Reshaping an antibody against a plasmid stabilization system protein

The surface this antibody Fv covers is a patch of strands and neighboring loops, mixing hydrophobic and charged side chains, on the plasmid stabilization system protein from Aeoliella mucimassa. All structures here are modeled, so every effect on binding is a prediction, not a measurement.

Target sequence: MQNALGETLSQIERSPYLGEQYDHPKLHNVRRVLVNRYSNYSLYYQVNESSILVIRAIHNARQIDSALATPP

Starting design: VH: EVQLVESGGGLVQPGGSLRLSCAASGFTFSSYAMTWVRQAPGKGLEWVSYINDDSSDIYYADSVKGRFTISRDNSKNTLYLQMNSLRAEDTAVYYCARQYQDGLTQYFDVWGQGTLVTVSS VL: DIQMTQSPSSLSASVGDRVTITCQASQDIFFFLNWYQQKPGKAPKLLIYDADDLHTGVPSRFSGSGSGTDFTFTISSLQPEDIATYYCQQLLSMPYTFGQGTKVEIK

Backbone model:
């Protein structure tokens, strides 16, 4: 996990807009990427004018009762 | 109806062991992370341990690390807490809680009613 | 570990009063703060998540605000059934620490 997280961090440092945009009502400019080799984990980060702020890495647990409506 | 029911609490001597169970019903247990939270008599809530949906990630509070083991059996819809080397400060009501997570949003939306563990000589 | 400090430790108010509880984090936790209600002898109940979002079925007299390190929980008009202990909890990083609680009583 730590090596995969480090590789993912290096990728976003080189390409800050690599992650997909994540819309959150209370946080702006948030993007997320899957952690290399750990596709059940996402790394959430903000892209600012001259910096990247890592918010957290978190497991993508799926609650069937709340996540069943996946768009085709 | 979504429910969590803890069992296995009781009176135990210092240095003893207990195994708590948390039976889940009314939801897809295998899709949720689970947590143990404890509360000493007359005191506040203390987070104890976390396990994700497939047991690939497990975390413990420092106060219990090396003594407690969290586990789950998704085929039985049951969460466990194996408590070894028990101390007087482990005396508490133990709650299991379902941990909702979607993106950056997390909360403990379903709690059991708790099981009392008393560690006393 | 992130420390969560609630104020006050207890309060007593009349029915209909506005009640305010504060919670301070030892570091920036963005909006990752939840509020729980615990009535005597019962499990905690989620009221507010992500600092200011009401959980389903929670009465609108409950509200939350704040971000960063300073958070506020408000009961706009205290009711008799609101006698409980209230806890904040940070969910930025494990251990997901709680505040020490605020006991709310009716005069």
């Amino acid at each position: 996990m730590q090596n995969a997280l480090g590789e993912t961090l290096s990728q976003i440092e080189r390409s800050p807009y690599l992650g997909e945009q994540y819309d959150h009502p209370k946080l702006h400019n948030v993007r997320r990427v899957l952690v290399n080799r750990y596709s059940n984990y996402s790394l959430y980060y903000q892209v600012n004018e001259s910096s990247i702020l890592v918010i957290r890495a978190i497991h993508n647990a799926r609650q069937i009762d709340s996540a069943l409506a996946t768009p085709p | 109806e979504v429910q969590l029911v803890e069992s296995g609490g009781g009176l135990v001597q210092p240095g003893g062991s207990l195994r708590l169970s948390c039976a889940a019903s009314g939801f897809t247990f295998s899709s949720y992370a689970m947590t143990w939270v404890r509360q000493a008599p007359g005191k506040g809530l203390e987070w104890v341990s976390y396990i994700n949906d497939d047991s690939s990630d497990i975390y413990y509070a420092d106060s219990v690390k090396g003594r407690f083991t969290i586990s789950r059996d998704n085929s039985k819809n049951t969460l466990y807490l194996q408590m070894n080397s028990l101390r007087a400060e482990d005396t508490a009501v133990y709650y299991c809680a379902r941990q909702y997570q979607d993106g950056l949003t997390q909360y403990f939306d379903v709690w059991g009613q708790g099981t009392l563990v008393t560690v006393s000589s | 570990d992130i420390q969560m400090t609630q104020s006050p430790s207890s309060l007593s108010a009349s029915v209909g009063d506005r009640v305010t509880i504060t919670c301070q984090a030892s570091q920036d936790i963005f909006f990752f703060l939840n509020w729980y209600q615990q009535k005597p002898g019962k499990a905690p109940k989620l009221l507010i998540y992500d600092a200011d979002d009401l959980h389903t079925g929670v009465p609108s007299r409950f509200s939350g605000s704040g971000s960063g390190t300073d958070f506020t929980f408000t009961i706009s008009s205290l009711q008799p059934e609101d006698i409980a202990t209230y806890y904040c909890q940070q969910l930025l990083s494990m251990p997901y620490t709680f505040g020490q609680g605020t006991k709310v009583e009716i005069k």

HC and LC denote the heavy and light chains, each numbered sequentially as shown. Every step modifies the current lead and is compared with it. The starting design is the first lead, and it has no reliably modeled position on the target.

Q: Step 1 makes the replacement LC Asp50Gln in CDR-L2, where the aspartate has no assignable contacts. What happens?

A: Predicted binding is weaker, so the lead stays. The pose remains uncertain, leaving no contacts to explain the drop.

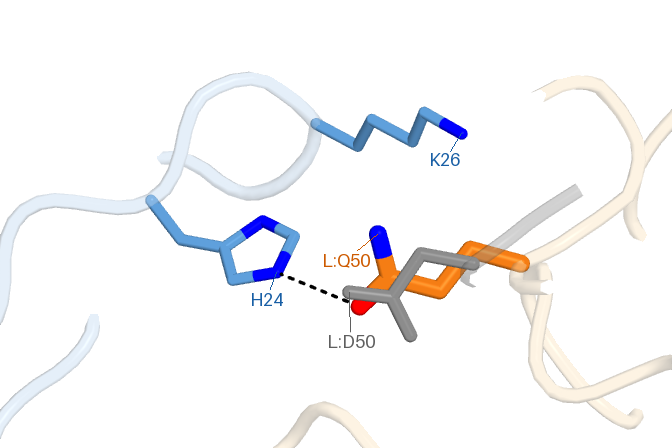
LC Asp50Gln near target His24 and Lys26, with the old side chain gray, the new one orange and target residues blue. These views use one predicted model apiece and draw its polar contacts as dashes; the description keeps to bonds found in a majority of the models.

Q: Step 2 pairs HC Tyr100Phe in CDR-H3 with LC Asp50Asn, neither at a position with established contacts. How does it rank?

A: It ranks worse and is dropped, with the pose still unresolved. Both designs that neutralize LC Asp50 suffer, hinting that its charge helps, although the lost tyrosine hydroxyl could also matter here.

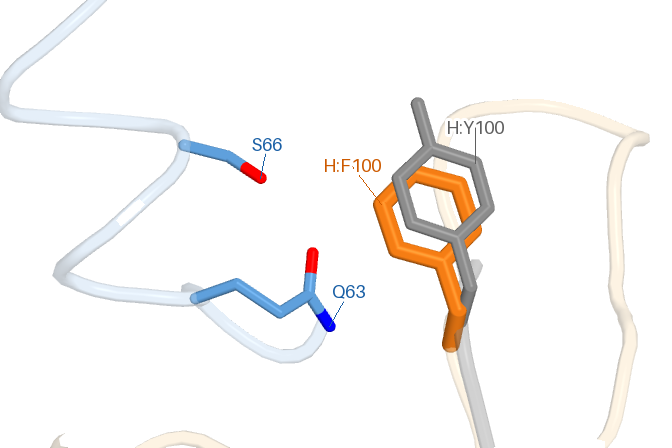
HC Tyr100Phe near target Gln63 and Ser66.

Q: Step 3 tries HC Thr28Arg in CDR-H1, where the threonine's partners are unknown. What does a long, positive side chain do?

A: Computed binding is about the same, and the lead stays. No dependable pose emerges.

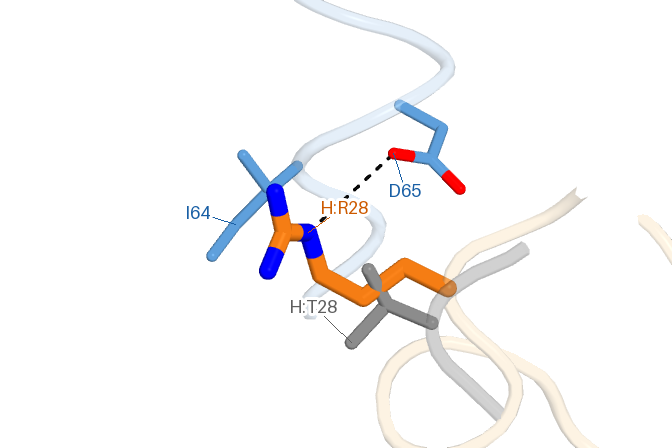
HC Thr28Arg near target Ile64 and Asp65.

Q: Step 4 makes HC Gly26Phe in the same loop, again without known contacts. What does an aromatic ring do?

A: Predicted affinity holds roughly steady, so the replacement is not kept. The antibody's placement is still in doubt.

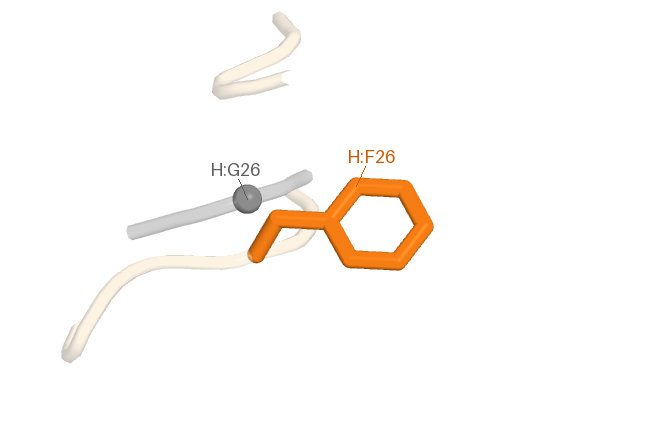
HC Gly26Phe, with no target residue close enough to draw.

Q: Step 5 combines HC Tyr32Trp in CDR-H1 with HC Asp102Trp in CDR-H3. Neither old residue has a defined partner. What follows?

A: The pair is predicted to boost binding and becomes the current lead. A pose now emerges, with HC Trp32 against target Gln63 and HC Trp102 against target Asn60 and Ile64. The broad rings probably give this loop a surface to settle on, though their separate shares are unknown.

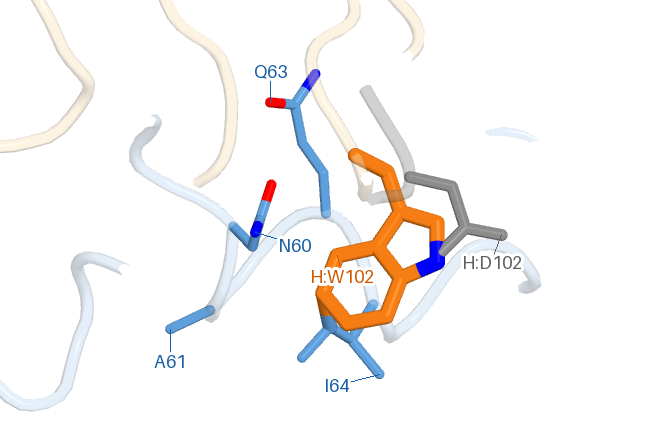
HC Asp102Trp near target Asn60, Ala61, Gln63 and Ile64.

Q: Step 6 makes HC Gln106Leu in CDR-H3, where the glutamine rests against target Ile58. Which way does the prediction move?

A: Computed binding goes up, and the leucine is carried forward. It only grazes target Arg56 and Ile58, so added contact does not explain the gain. Removing a polar amide from beside a hydrophobic side chain may help.

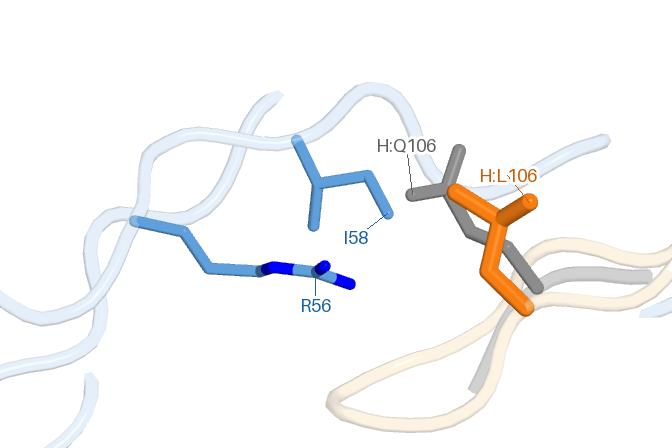
HC Gln106Leu near target Arg56 and Ile58.

Q: Step 7 tries LC Phe32Ile in CDR-L1. The phenylalanine lies against target Ile55 and Arg56. What is the effect?

A: Predicted affinity rises, making this the current lead. The isoleucine merely brushes those residues, but HC Thr28 now meets target Ile64, HC Trp32 hydrogen-bonds to the Ile64 backbone, and the HC Gly103 backbone bonds to target Arg56. The smaller side chain may let the heavy chain seat better.

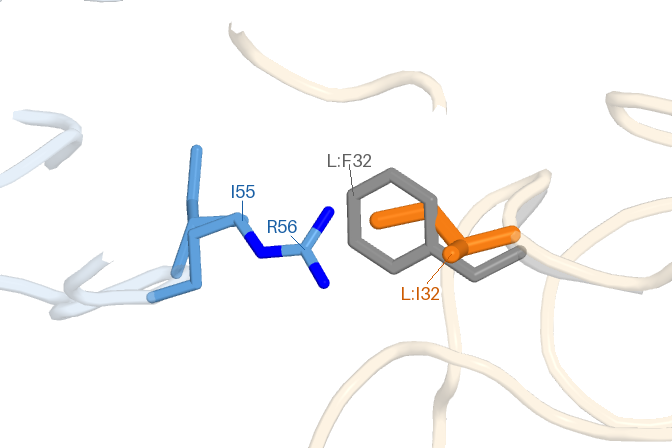
LC Phe32Ile near target Ile55 and Arg56.

Q: Step 8 combines HC Ser31Ile and HC Leu106Asp. The CDR-H1 serine hydrogen-bonds to the backbone of target Gln63 and Ile64 and touches Ile64, while the leucine skims target Arg56 and Ile58. How does the pair fare?

A: Predicted binding is far weaker, and both are discarded. HC Ile31 lies against target Arg62 and Gln63 without the serine's bonds, and HC Thr28 loses target Ile64 and Asp65. HC Asp106 forms a salt bridge with target Arg56, which may not repay the cost of burying a charge. Either replacement could be responsible.

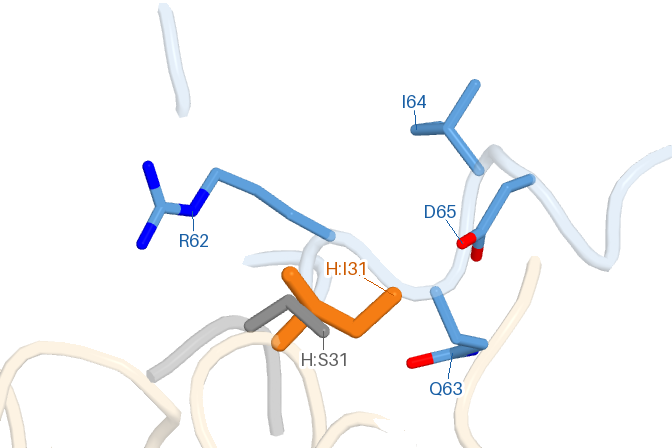
HC Ser31Ile near target Arg62, Gln63, Ile64 and Asp65.

Q: Step 9 makes HC Trp32Tyr and HC Trp102Glu. The first tryptophan touches target Gln63 and Ser66 and bonds to the Ile64 backbone, and the second touches target Asn60, Thr70 and Pro71. What results?

A: The design ranks far worse, so both tryptophans stay. HC Tyr32 retains only target Gln63, and HC Glu102 just reaches target Tyr22 and Gln63. A new salt bridge between HC Asp54 and target Arg62 does not compensate. As in step 5, the two large rings appear to matter, at least as a pair.

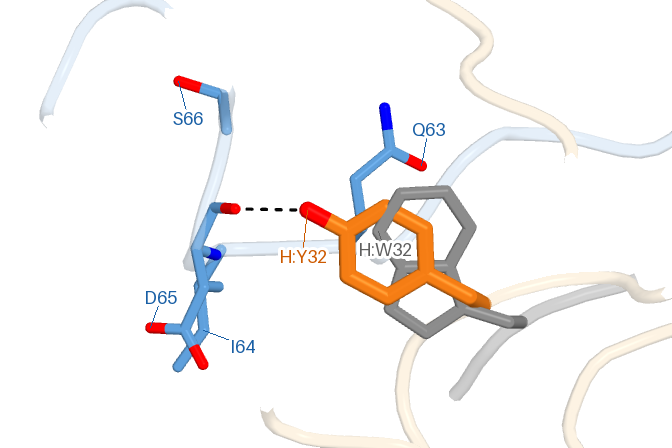
HC Trp32Tyr near target Gln63, Ile64, Asp65 and Ser66.

Q: Step 10 joins HC Tyr50Val in CDR-H2 with HC Gly103Asn in CDR-H3. The tyrosine lightly touches target His59, and the glycine backbone hydrogen-bonds to target Arg56 and Asn60. What is predicted?

A: Computed binding goes down sharply, and the lead stands. HC Val50 has no lasting contact. HC Asn103 bonds to target Tyr22, Arg32, Tyr44 and Asn60, but the backbone bond to Arg56 disappears, and HC Tyr100 and Tyr107 lose target Leu68. The added side chain may displace the loop, though the valine could share the blame.

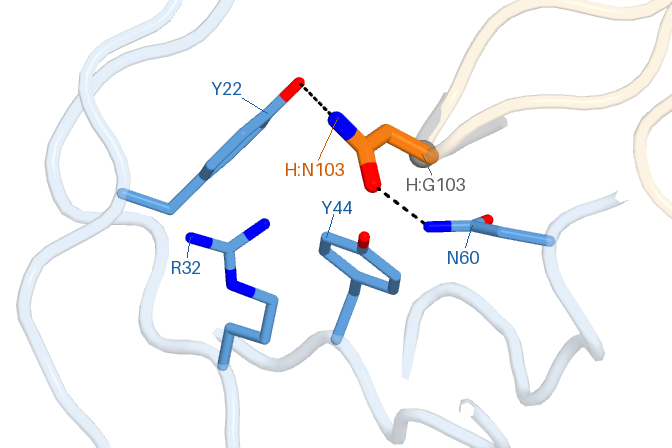
HC Gly103Asn near target Tyr22, Arg32, Tyr44 and Asn60.

Q: Step 11 tries HC Ser31Val alone, replacing the serine that engages target Gln63 and Ile64. How does it compare?

A: Predicted affinity is essentially unchanged, and the serine stays. The valine touches target Arg62 and Gln63 and makes backbone bonds with both, while HC Thr28 again loses its contacts. That loss is evidently tolerable, which points toward Asp106 as the problem in step 8, although isoleucine is bulkier than valine.

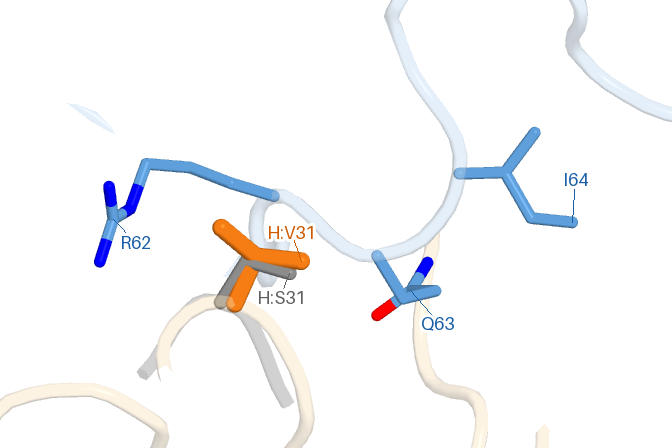
HC Ser31Val near target Arg62, Gln63 and Ile64.

Q: Step 12 makes HC Gly103His alone, at the glycine whose backbone bonds to target Arg56 and Asn60. What does it do?

A: It is predicted to diminish binding and is set aside. The histidine contacts target Tyr22 and Tyr44 and hydrogen-bonds to Tyr44, but the Arg56 bond goes, and HC Trp102 loses target Pro71. Asparagine gave up the same Arg56 bond, suggesting that glycine permits a loop fit that these side chains disturb.

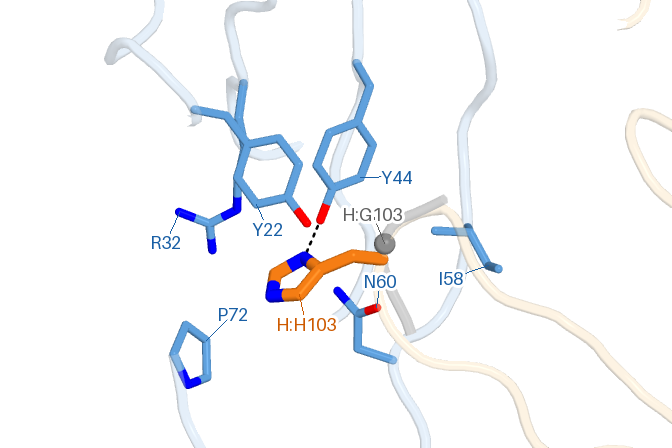
HC Gly103His near target Tyr22, Arg32, Tyr44, Ile58 and Asn60.

Q: Step 13 combines HC Tyr59Asp in CDR-H2 with LC Leu91Val in CDR-L3. The tyrosine grazes target Tyr41, and the leucine backbone hydrogen-bonds to target Arg56. What is the outcome?

A: Predicted binding is stronger, and both replacements enter the current lead. HC Asp59 has no persistent contact, LC Val91 keeps the backbone bond, and HC Asn52 now meets target His59. These modest shifts neither clearly explain the gain nor show which replacement supplies it.

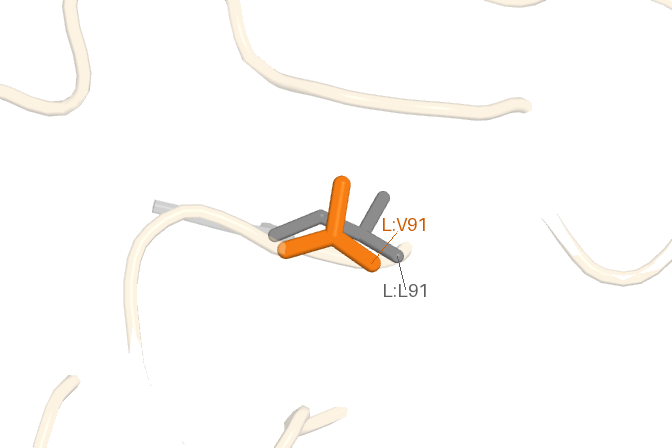
LC Leu91Val, with no target residue close enough to draw.

Q: Step 14 tries LC His55Tyr in CDR-L2, where the histidine has no regular target partner. What changes?

A: The design ranks about level with the lead and is not adopted. The tyrosine reaches target Ala67, but so small a contact apparently adds little.

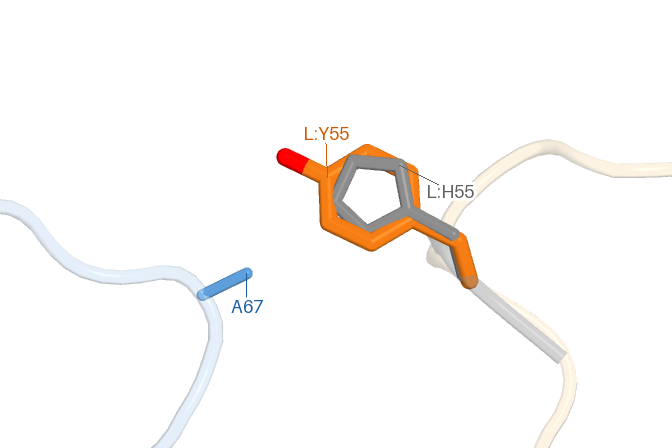
LC His55Tyr near target Ala67.

Q: Step 15 pairs HC Trp32Ser with HC Leu104Gln. The tryptophan engages target Gln63, Ile64 and Ser66, and the CDR-H3 leucine sits among target Tyr22, His24, Tyr44 and Arg56. How does this rank?

A: Predicted affinity falls steeply, and the lead is retained. The model no longer places the antibody reliably. Losing a broad ring and putting an amide into a largely aromatic pocket probably removes key packing, though the two effects cannot be separated.

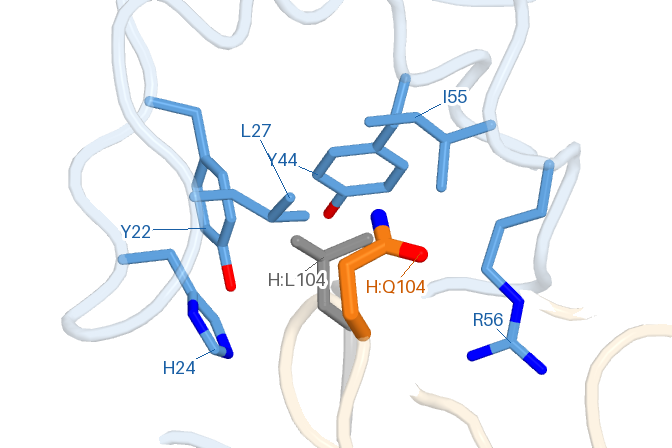
HC Leu104Gln near target Tyr22, His24, Leu27, Tyr44, Ile55 and Arg56.

The best design overall comes from step 13 and carries HC Tyr32Trp, Tyr59Asp, Asp102Trp and Gln106Leu with LC Phe32Ile and Leu91Val. It ranks far better than the start, with moderate confidence in its predicted interface.

Final design: VH: EVQLVESGGGLVQPGGSLRLSCAASGFTFSSWAMTWVRQAPGKGLEWVSYINDDSSDIDYADSVKGRFTISRDNSKNTLYLQMNSLRAEDTAVYYCARQYQWGLTLYFDVWGQGTLVTVSS VL: DIQMTQSPSSLSASVGDRVTITCQASQDIFFILNWYQQKPGKAPKLLIYDADDLHTGVPSRFSGSGSGTDFTFTISSLQPEDIATYYCQQVLSMPYTFGQGTKVEIK

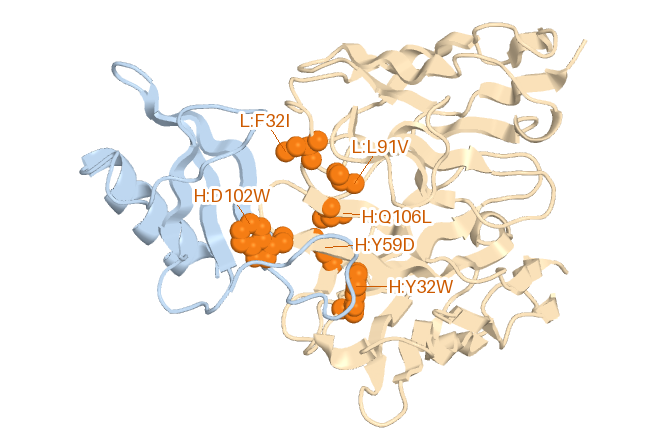
The whole final complex, with the target pale blue, the binder pale orange and side chains that differ from the start as orange spheres.

For this target, the predictions favor a heavy-chain core of large rings and nonpolar side chains. That means tryptophan at HC 32 against target Gln63 and Ser66, tryptophan at HC 102 against target Tyr22, Asn60, Thr70 and Pro71, and leucine at HC 104 beside target Tyr22 and Tyr44, though each was tested only in pairs. They also favor glycine at HC 103, leucine at HC 106 and isoleucine over phenylalanine at LC 32. HC 31 accepts serine or valine.

Around that core, backbone groups of HC Gly103, LC Val91 and LC Leu92 hold target Arg56. LC Phe30 and Phe31 cover target Leu27, and HC Tyr100, HC Tyr107 and LC Tyr49 surround target Leu68. LC Asp52 and Asp53 form salt bridges with target Lys26, which may also explain the preference for aspartate at nearby LC 50.

The predictions argue against shrinking the tryptophans, adding a side chain at HC 103 or neutralizing LC 50 and, less certainly, against polar residues at HC 104 and 106. Extra hydrogen bonds or salt bridges do not by themselves raise predicted affinity here.